The target is L-rhamnose mutarotase from Hyphomicrobiales.

Target sequence: MTGPLRQGSAVAIAPDLIERYRDLHANPWPEVGRLIHESNVRNYSIFFLPTHNLAFSYSEYIGTDRAADRAKMASHQVMRNWWAECRPCQVPLSAPDGDRLWTDLEPIFFQP

Starting binder sequence: SVMRFLASLTDEEFQVFLAIALKAKEYYKKYRKKGYLTEEDKKELERIFEKHPQYREYVIEFVKQGLPDFDYF

Co-folded model of the target and the binder:
Amino acid sequence: MTGPLRQGSAVAIAPDLIERYRDLHANPWPEVGRLIHESNVRNYSIFFLPTHNLAFSYSEYIGTDRAADRAKMASHQVMRNWWAECRPCQVPLSAPDGDRLWTDLEPIFFQP
Amino acid sequence: SVMRFLASLTDEEFQVFLAIALKAKEYYKKYRKKGYLTEEDKKELERIFEKHPQYREYVIEFVKQGLPDFDYF
């Protein structure tokens, strides 16, 4: 393996729910952070562009079976509750690609 | 939304839903045909939907089309 799987994605945030979305991520539930870490996700970062109401995420996956790690994370009630709080704030940029809400970003440059 | 449905499930109900959805996804991957559900799978989903009837048609259609990647942070 040549290193972690790096992924960037983007979603819009409903204008009337920007402050809710900011508050959720300024005060994350501690169990959510543990579950993200246990799912072999590292450096999970979300950036917000207020001029366009866009959120961007970046993460790195260091596991061997991403689908299994994601399913295990989803098996926890607290994680499903967290997603239920976040989802109303999010607006897809276009029709979801496959079964994802966030739009995948094309990687075009990486400097280690 | 599907996230409110998933949040309404107990952990046991979620495991049943997930197993069914993964089977349907593997069927699509192999045969390029969405939405396969056995009669047993339909019965298990009906048990879940008796508690959550407002989600019935949405979730059945979603299971036939595919699961989200669980990336709704």

All structures and binding effects described here are computed predictions that only experiments could confirm.

## Variant 1: positions 71 and 72

With tyrosine in place of Asp71 and leucine in place of Tyr72, both in the binder's C-terminal loop, the variant scored about level with the starting design. The start had no reliable pose for comparison. In the variant, Tyr71 rested against target Arg70, while Leu72 lay on target Trp83 and hydrogen-bonded to it through the backbone. The start remained the running best.

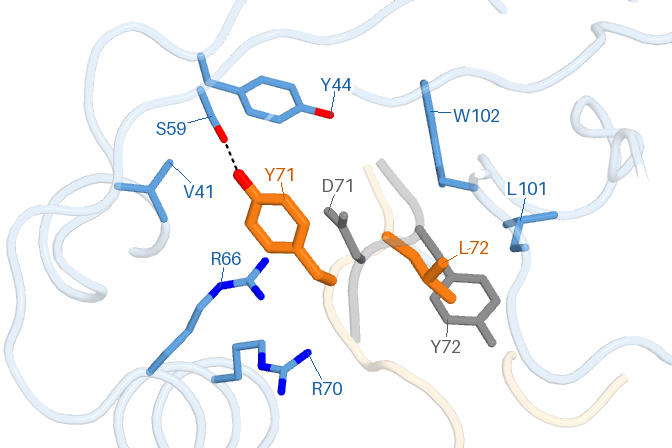
Tyrosine in place of Asp71 and leucine in place of Tyr72 near target Arg66, Arg70 and Trp102, with old side chains gray, new ones orange and target residues blue. Throughout, dashed lines are the polar contacts of just the one model drawn; the discussion ignores those that don't recur across predictions.

## Variant 2: positions 6 and 7

Proline in place of Leu6 and phenylalanine in place of Ala7, in the binder's first helix, scored below the start. Proline lacks the backbone NH that a helix needs and may have disturbed the fold, but the variant had no dependable pose, and neither edit could be blamed alone.

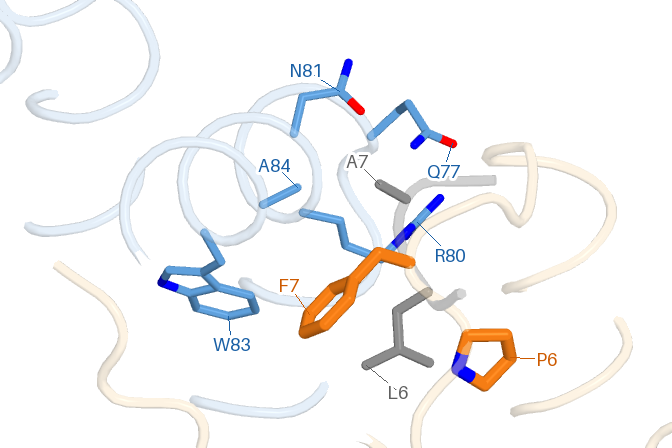
Proline in place of Leu6 and phenylalanine in place of Ala7, with target Gln77, Arg80 and Asn81.

## Variant 3: position 7

Serine in place of binder Ala7 also scored below the running best. Serine adds only a hydroxyl but favors helices less than alanine does, a possible cause that the uncertain pose left untested.

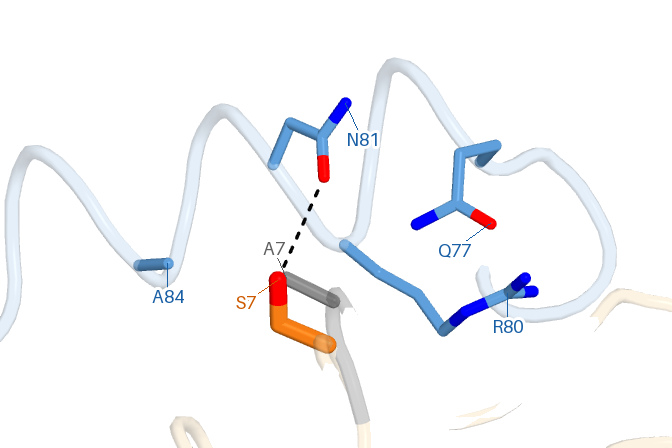
Serine in place of Ala7, with target Gln77, Arg80, Asn81 and Ala84.

## Variant 4: positions 7 and 72

A binder carrying methionine in place of Ala7 and glutamine in place of Tyr72 scored below the start. The edits lengthened a side chain in the first helix and removed a ring from the terminal loop. No trustworthy placement emerged to show which mattered.

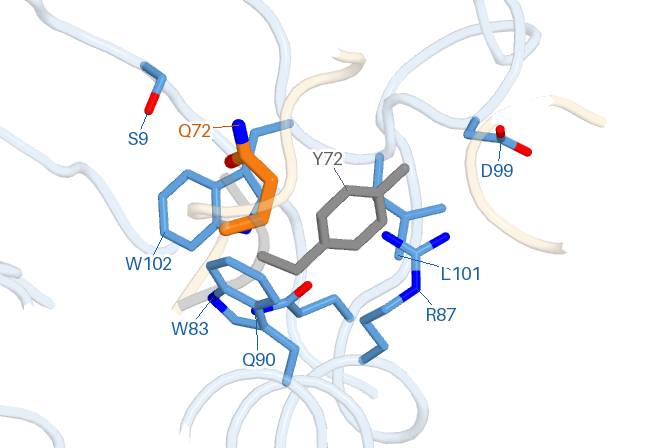
Glutamine in place of Tyr72, with target Trp83, Arg87, Gln90 and Leu101.

## Variant 5: positions 14 and 73

Leucine in place of Phe14, in the binder's second helix, and tyrosine in place of Phe73, its last residue, together scored below the running best. One site lost its ring and the other gained a hydroxyl, but docking stayed too uncertain to explain the drop.

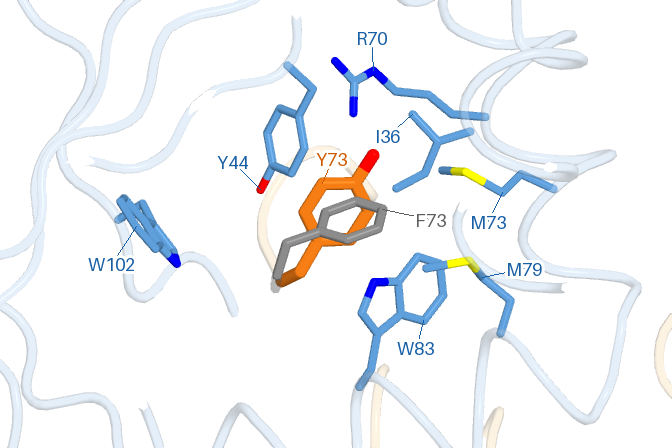
Tyrosine in place of Phe73, with target Ile36, Tyr44, Met73, Met79 and Trp83.

## Variant 6: position 7

With tyrosine in place of Ala7, the binder scored below the start. As with phenylalanine earlier, a large ring may have been hard to accommodate here, though there was no reliable pose in which to check.

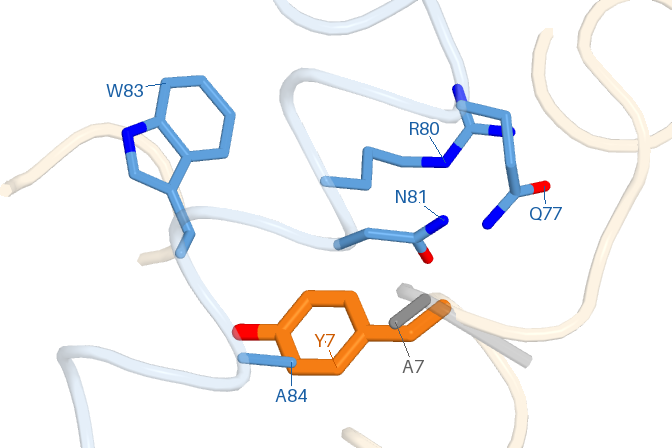
Tyrosine in place of Ala7, with target Arg80, Asn81, Trp83 and Ala84.

## Variant 7: position 14

Tyrosine in place of binder Phe14 scored below the running best. The ring was retained, so the added hydroxyl may have been unwelcome. The placement on the target remained unresolved.

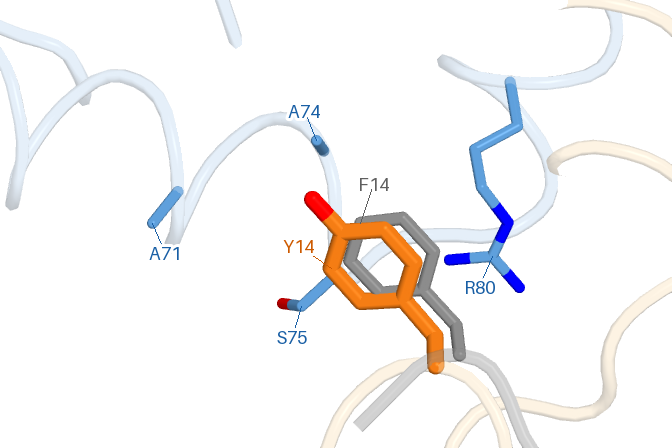
Tyrosine in place of Phe14, with target Ala71, Ala74, Ser75 and Arg80.

## Variant 8: positions 3 and 7

The pairing of valine in place of Met3 and aspartate in place of Ala7 scored below the start. Both new residues are poorer helix formers than those they replaced, which may have weakened the binder's first helix. No dependable contacts were available.

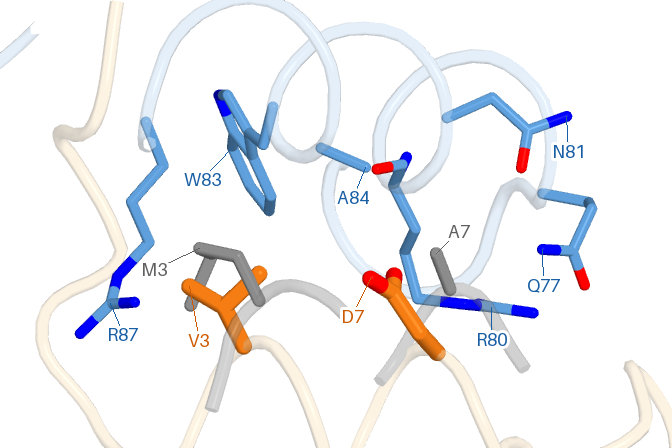
Valine in place of Met3 and aspartate in place of Ala7, with target Arg80, Trp83, Ala84 and Arg87.

## Variant 9: positions 7 and 14

Asparagine in place of Ala7 and glutamine in place of Phe14 gave a binder that scored below the running best. Two nonpolar side chains became amides, which are costly to bury without hydrogen-bond partners, but the pose was too doubtful to confirm that explanation.

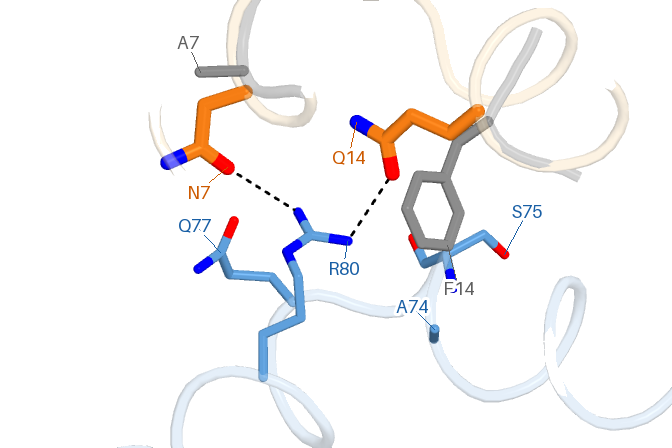
Glutamine in place of Phe14 and asparagine in place of Ala7 near target Ser75, Gln77 and Arg80, with the old binder laid onto the new pose.

## Variant 10: position 11

Glutamine in place of Asp11, at the beginning of the binder's second helix, scored below the start. The edit removed a charge and lengthened the side chain. Lacking a settled pose, the variant offered no contacts to account for this.

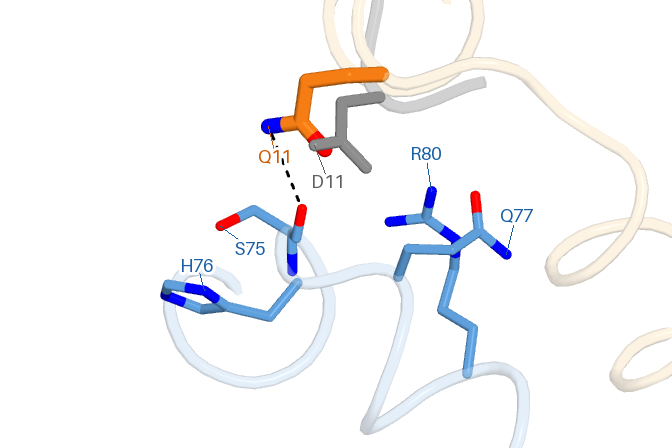
Glutamine in place of Asp11, with target Ser75, His76, Gln77 and Arg80.

## Variant 11: positions 6 and 11

With phenylalanine in place of Leu6 and serine in place of Asp11, the binder again scored below the running best. Its placement was unreliable, and the added bulk at position 6 could not be separated from the lost charge at position 11.

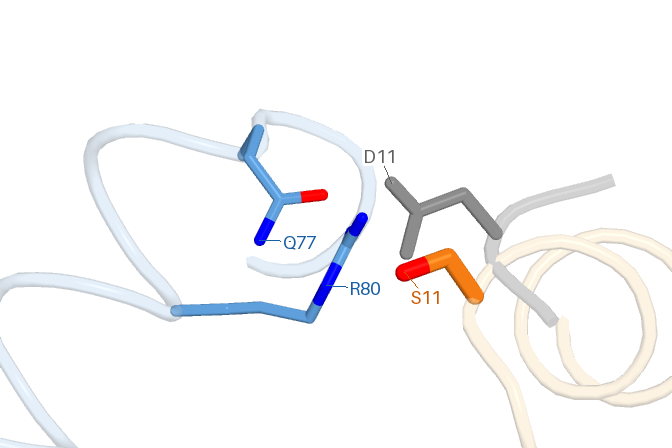
Serine in place of Asp11 near target Gln77 and Arg80, with the old binder laid onto the new pose.

## Variant 12: position 3

Tryptophan in place of binder Met3 scored roughly even with the start. The larger hydrophobic side chain brought no clear penalty, but no convincing pose either. The starting sequence was still the running best.

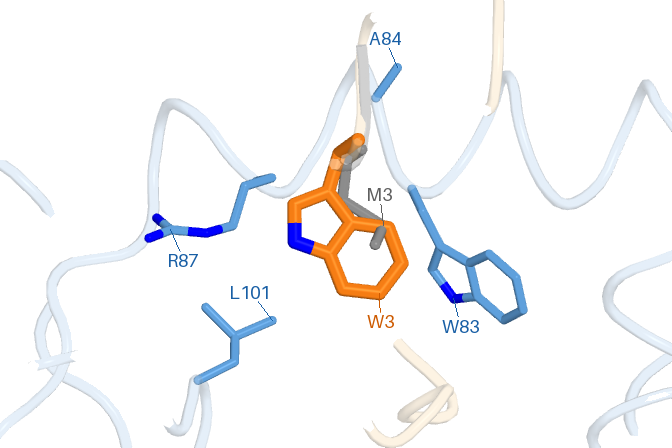
Tryptophan in place of Met3, with target Trp83, Ala84, Arg87 and Leu101.

## Variant 13: position 68

Aspartate in place of Pro68, in the binder's terminal loop, scored far above the start and became the running best. Asp68 made no lasting contact with the target, so its effect was probably indirect. Removing proline's rigid ring may have let the following residues settle onto the target, and the added negative charge may have suited a surface bearing Arg66, Arg70 and Arg100.

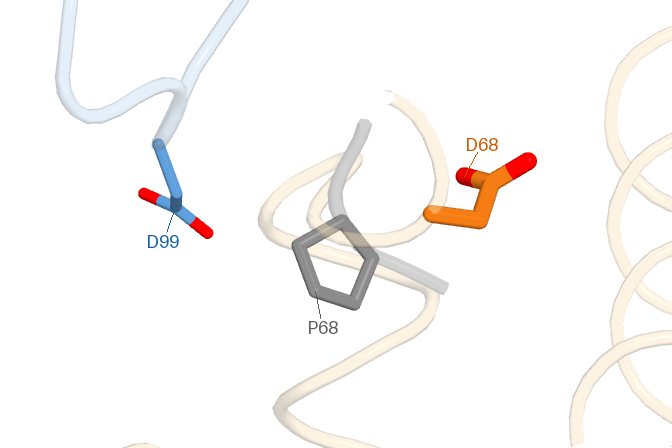
Aspartate in place of Pro68, with target Asp99.

## Variant 14: position 51

Glutamate in place of Lys51, in the binder's third helix, scored above the running best and was carried forward alongside Asp68. Neither side chain engaged the target steadily. New hydrogen bonds appeared elsewhere, from binder Lys25 to the backbone of target Gly98, from binder Tyr28 to target Asp97, and from binder Gln65 to target Arg87. The charge reversal may have adjusted the binder's fold or its long-range attraction to the target's arginines.

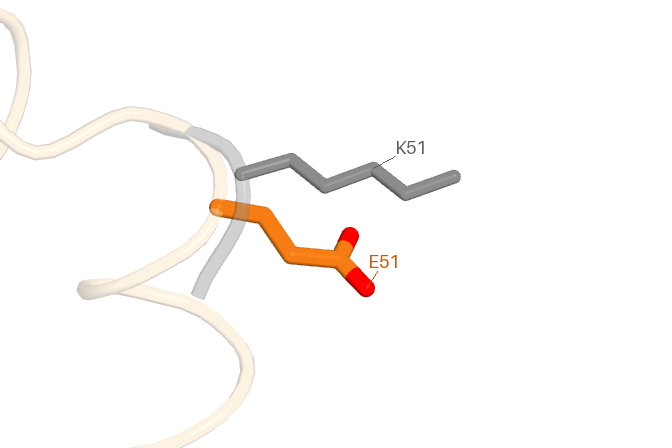
Glutamate in place of Lys51, with no target residue close enough to be drawn.

## Variant 15: positions 69 and 70

Proline in place of Asp69 and glutamine in place of Phe70, in the binder's terminal loop, scored below the running best. Asp69 had formed salt bridges with target Arg66 and Arg100, whereas Pro69 only leaned on target Arg70. Phe70 had nestled against target Arg70, Ala71, Ala74 and Trp83. Gln70 kept the backbone hydrogen bond to Arg70 but turned toward Arg66, which it hydrogen-bonded, and Arg100.

Binder Gly66 gained a backbone hydrogen bond with target Leu101, while binder Lys25 and Lys64 lost their bonds to target Gly98. Giving up both charge pairing and aromatic packing probably outweighed the gains.

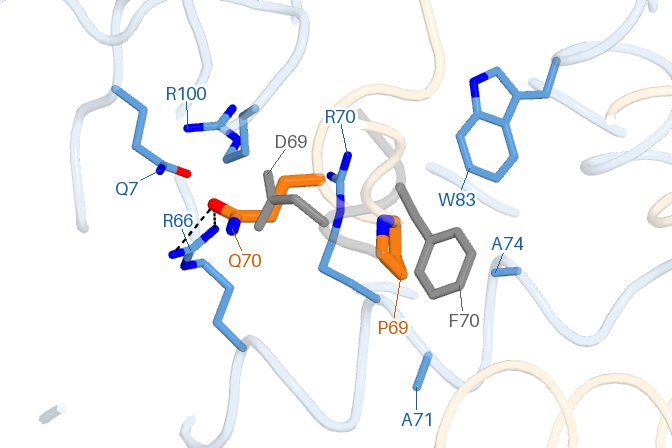
Proline in place of Asp69 and glutamine in place of Phe70, with target Arg66, Arg70, Ala74, Trp83 and Arg100.

## Variant 16: position 70

On its own, histidine in place of binder Phe70 scored below the running best. His70 preserved the backbone bond to target Arg70 but touched target Leu101 instead of the patch around Ala74 and Trp83. The loop shifted too: binder Asp69 gained a salt bridge with target Arg70, while binder Tyr72 lost its backbone bond to target Gln90. Both histidine and glutamine had left the patch, suggesting that it preferred a nonpolar side chain.

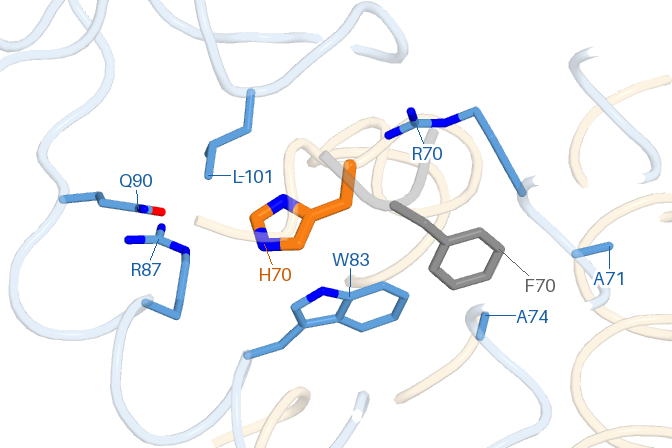
Histidine in place of Phe70, with target Arg70, Ala74, Trp83 and Leu101.

## Variant 17: positions 6 and 11

The binder with valine in place of Leu6 and asparagine in place of Asp11 scored above the running best, and both edits were kept. Val6 made the same backbone hydrogen bond to target Arg80 as leucine had. Asp11 had formed a salt bridge with Arg80 and bonded to the backbone of target Gln77. Asn11 held Arg80 through a hydrogen bond and reached the backbone of target Ser75 instead.

Elsewhere, binder Asp71 gained a salt bridge with target Arg66 and lost a backbone bond to target Trp102, and the bond from binder Lys25 to target Gly98 disappeared. Asparagine can both donate and accept hydrogen bonds at aspartate's length, which may have suited this spot better than the earlier glutamine or serine, though neither edit was tested alone.

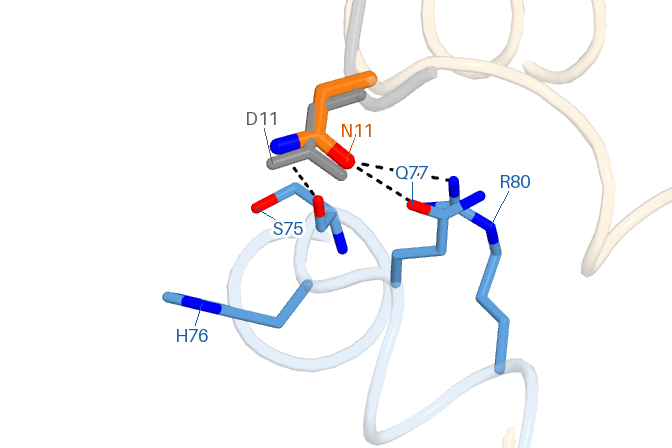
Asparagine in place of Asp11, with target Ser75, His76, Gln77 and Arg80.

## Variant 18: positions 7 and 71

With lysine in place of Ala7 and glutamate in place of Asp71, the binder scored far below the running best. Glu71 retained aspartate's salt bridges to target Arg66, Arg70 and Arg100 and added a backbone bond to target Trp102. Ala7 had sat against target Arg80 and Asn81, while Lys7 lay against Asn81 and Ala84, keeping the backbone bond to Gln77.

Binder Arg4 lost its salt bridge with target Glu85, Leu9 its backbone bond to target Gln77, and Phe14 its packing on target Ser75, although Val6 and Asn11 gained contacts. A long, positive side chain beside target Arg80 may have displaced the first helix, but the paired edits left the cause uncertain.

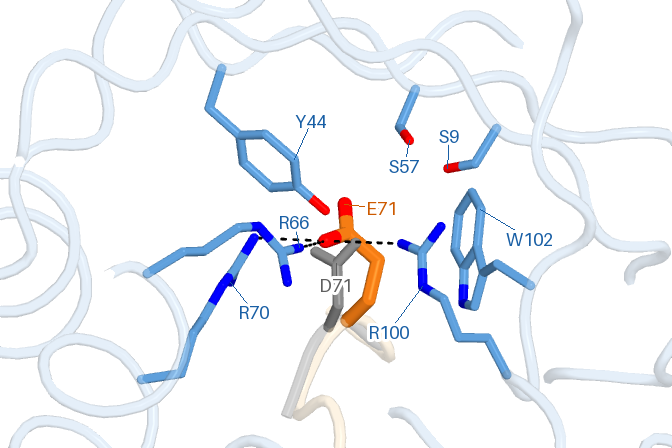
Glutamate in place of Asp71, with target Arg66, Arg70, Arg100 and Trp102.

## Variant 19: positions 4 and 28

Asparagine in place of Arg4, in the binder's first helix, and arginine in place of Tyr28, in its second, scored about level with the running best and were not kept. Arg4 had lain on target Ala84 and paired with target Glu85, whereas Asn4 merely grazed Ala84. Tyr28 had hydrogen-bonded to target Asp97 and covered Asp97 and Gly98, while Arg28 formed a salt bridge with Asp97. The loss and gain may have canceled, or both sites may simply have been tolerant.

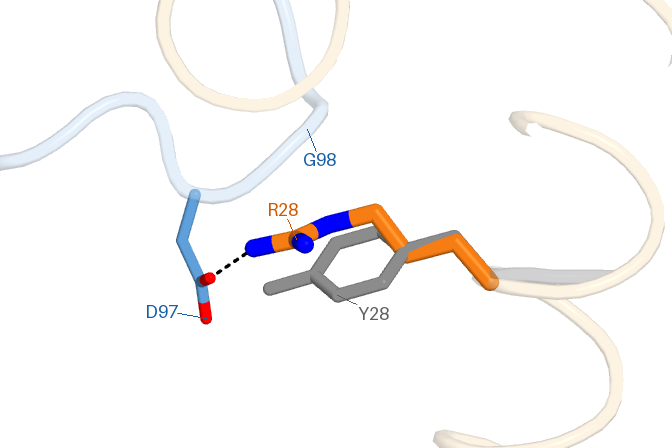
Arginine in place of Tyr28, with target Asp97 and Gly98.

## What the predictions favored

The best design overall was variant 17, carrying valine in place of Leu6, asparagine in place of Asp11, glutamate in place of Lys51 and aspartate in place of Pro68. It scored far above the start and had a confidently predicted interface.

Final binder sequence: SVMRFVASLTNEEFQVFLAIALKAKEYYKKYRKKGYLTEEDKKELERIFEEHPQYREYVIEFVKQGLDDFDYF

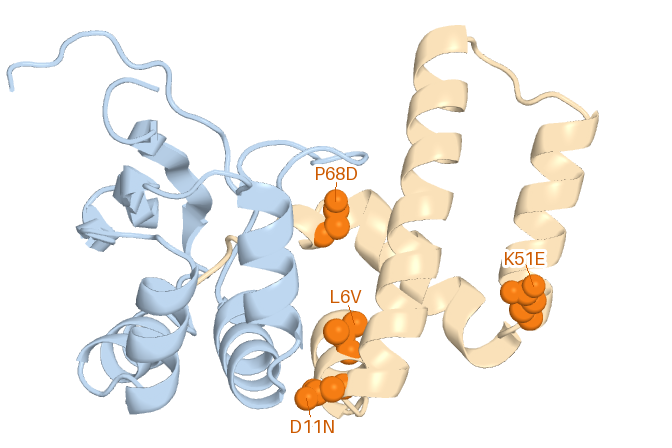
The whole final complex, with the target pale blue, the binder pale orange and the side chains that differ from the start as orange spheres.

The predictions favored a terminal loop that combined acids with aromatic rings. Binder Asp69 and Asp71 met the target's cluster of Arg66, Arg70 and Arg100. Binder Phe70, Tyr72 and Phe73 gathered around target Trp83, with Phe73 also reaching Val32, Ile36, Tyr44, Met73 and Met79 and bonding through its backbone to Tyr21 and His25. Aspartate was strongly preferred over proline at binder position 68, and glutamate over lysine at 51, although neither steadily touched the target.

Along the target helix from Gln77 to Arg87, the models favored hydrophobic Met3, small Ala7 and backbone hydrogen bonds from binder positions 6, 7 and 9. Next to these, polar Asn11 and aromatic Phe14 met target Ser75 and Arg80. Binder Tyr28 and Arg32 supplied hydrogen-bond donors and a positive charge to the target's acidic loop from Asp97 to Asp99.

The predictions argued against polar replacements for binder Phe70 and against changing Ala7 or Phe14. Every variant altered at these sites scored below its running best, though many carried a second edit and most lacked a reliable pose.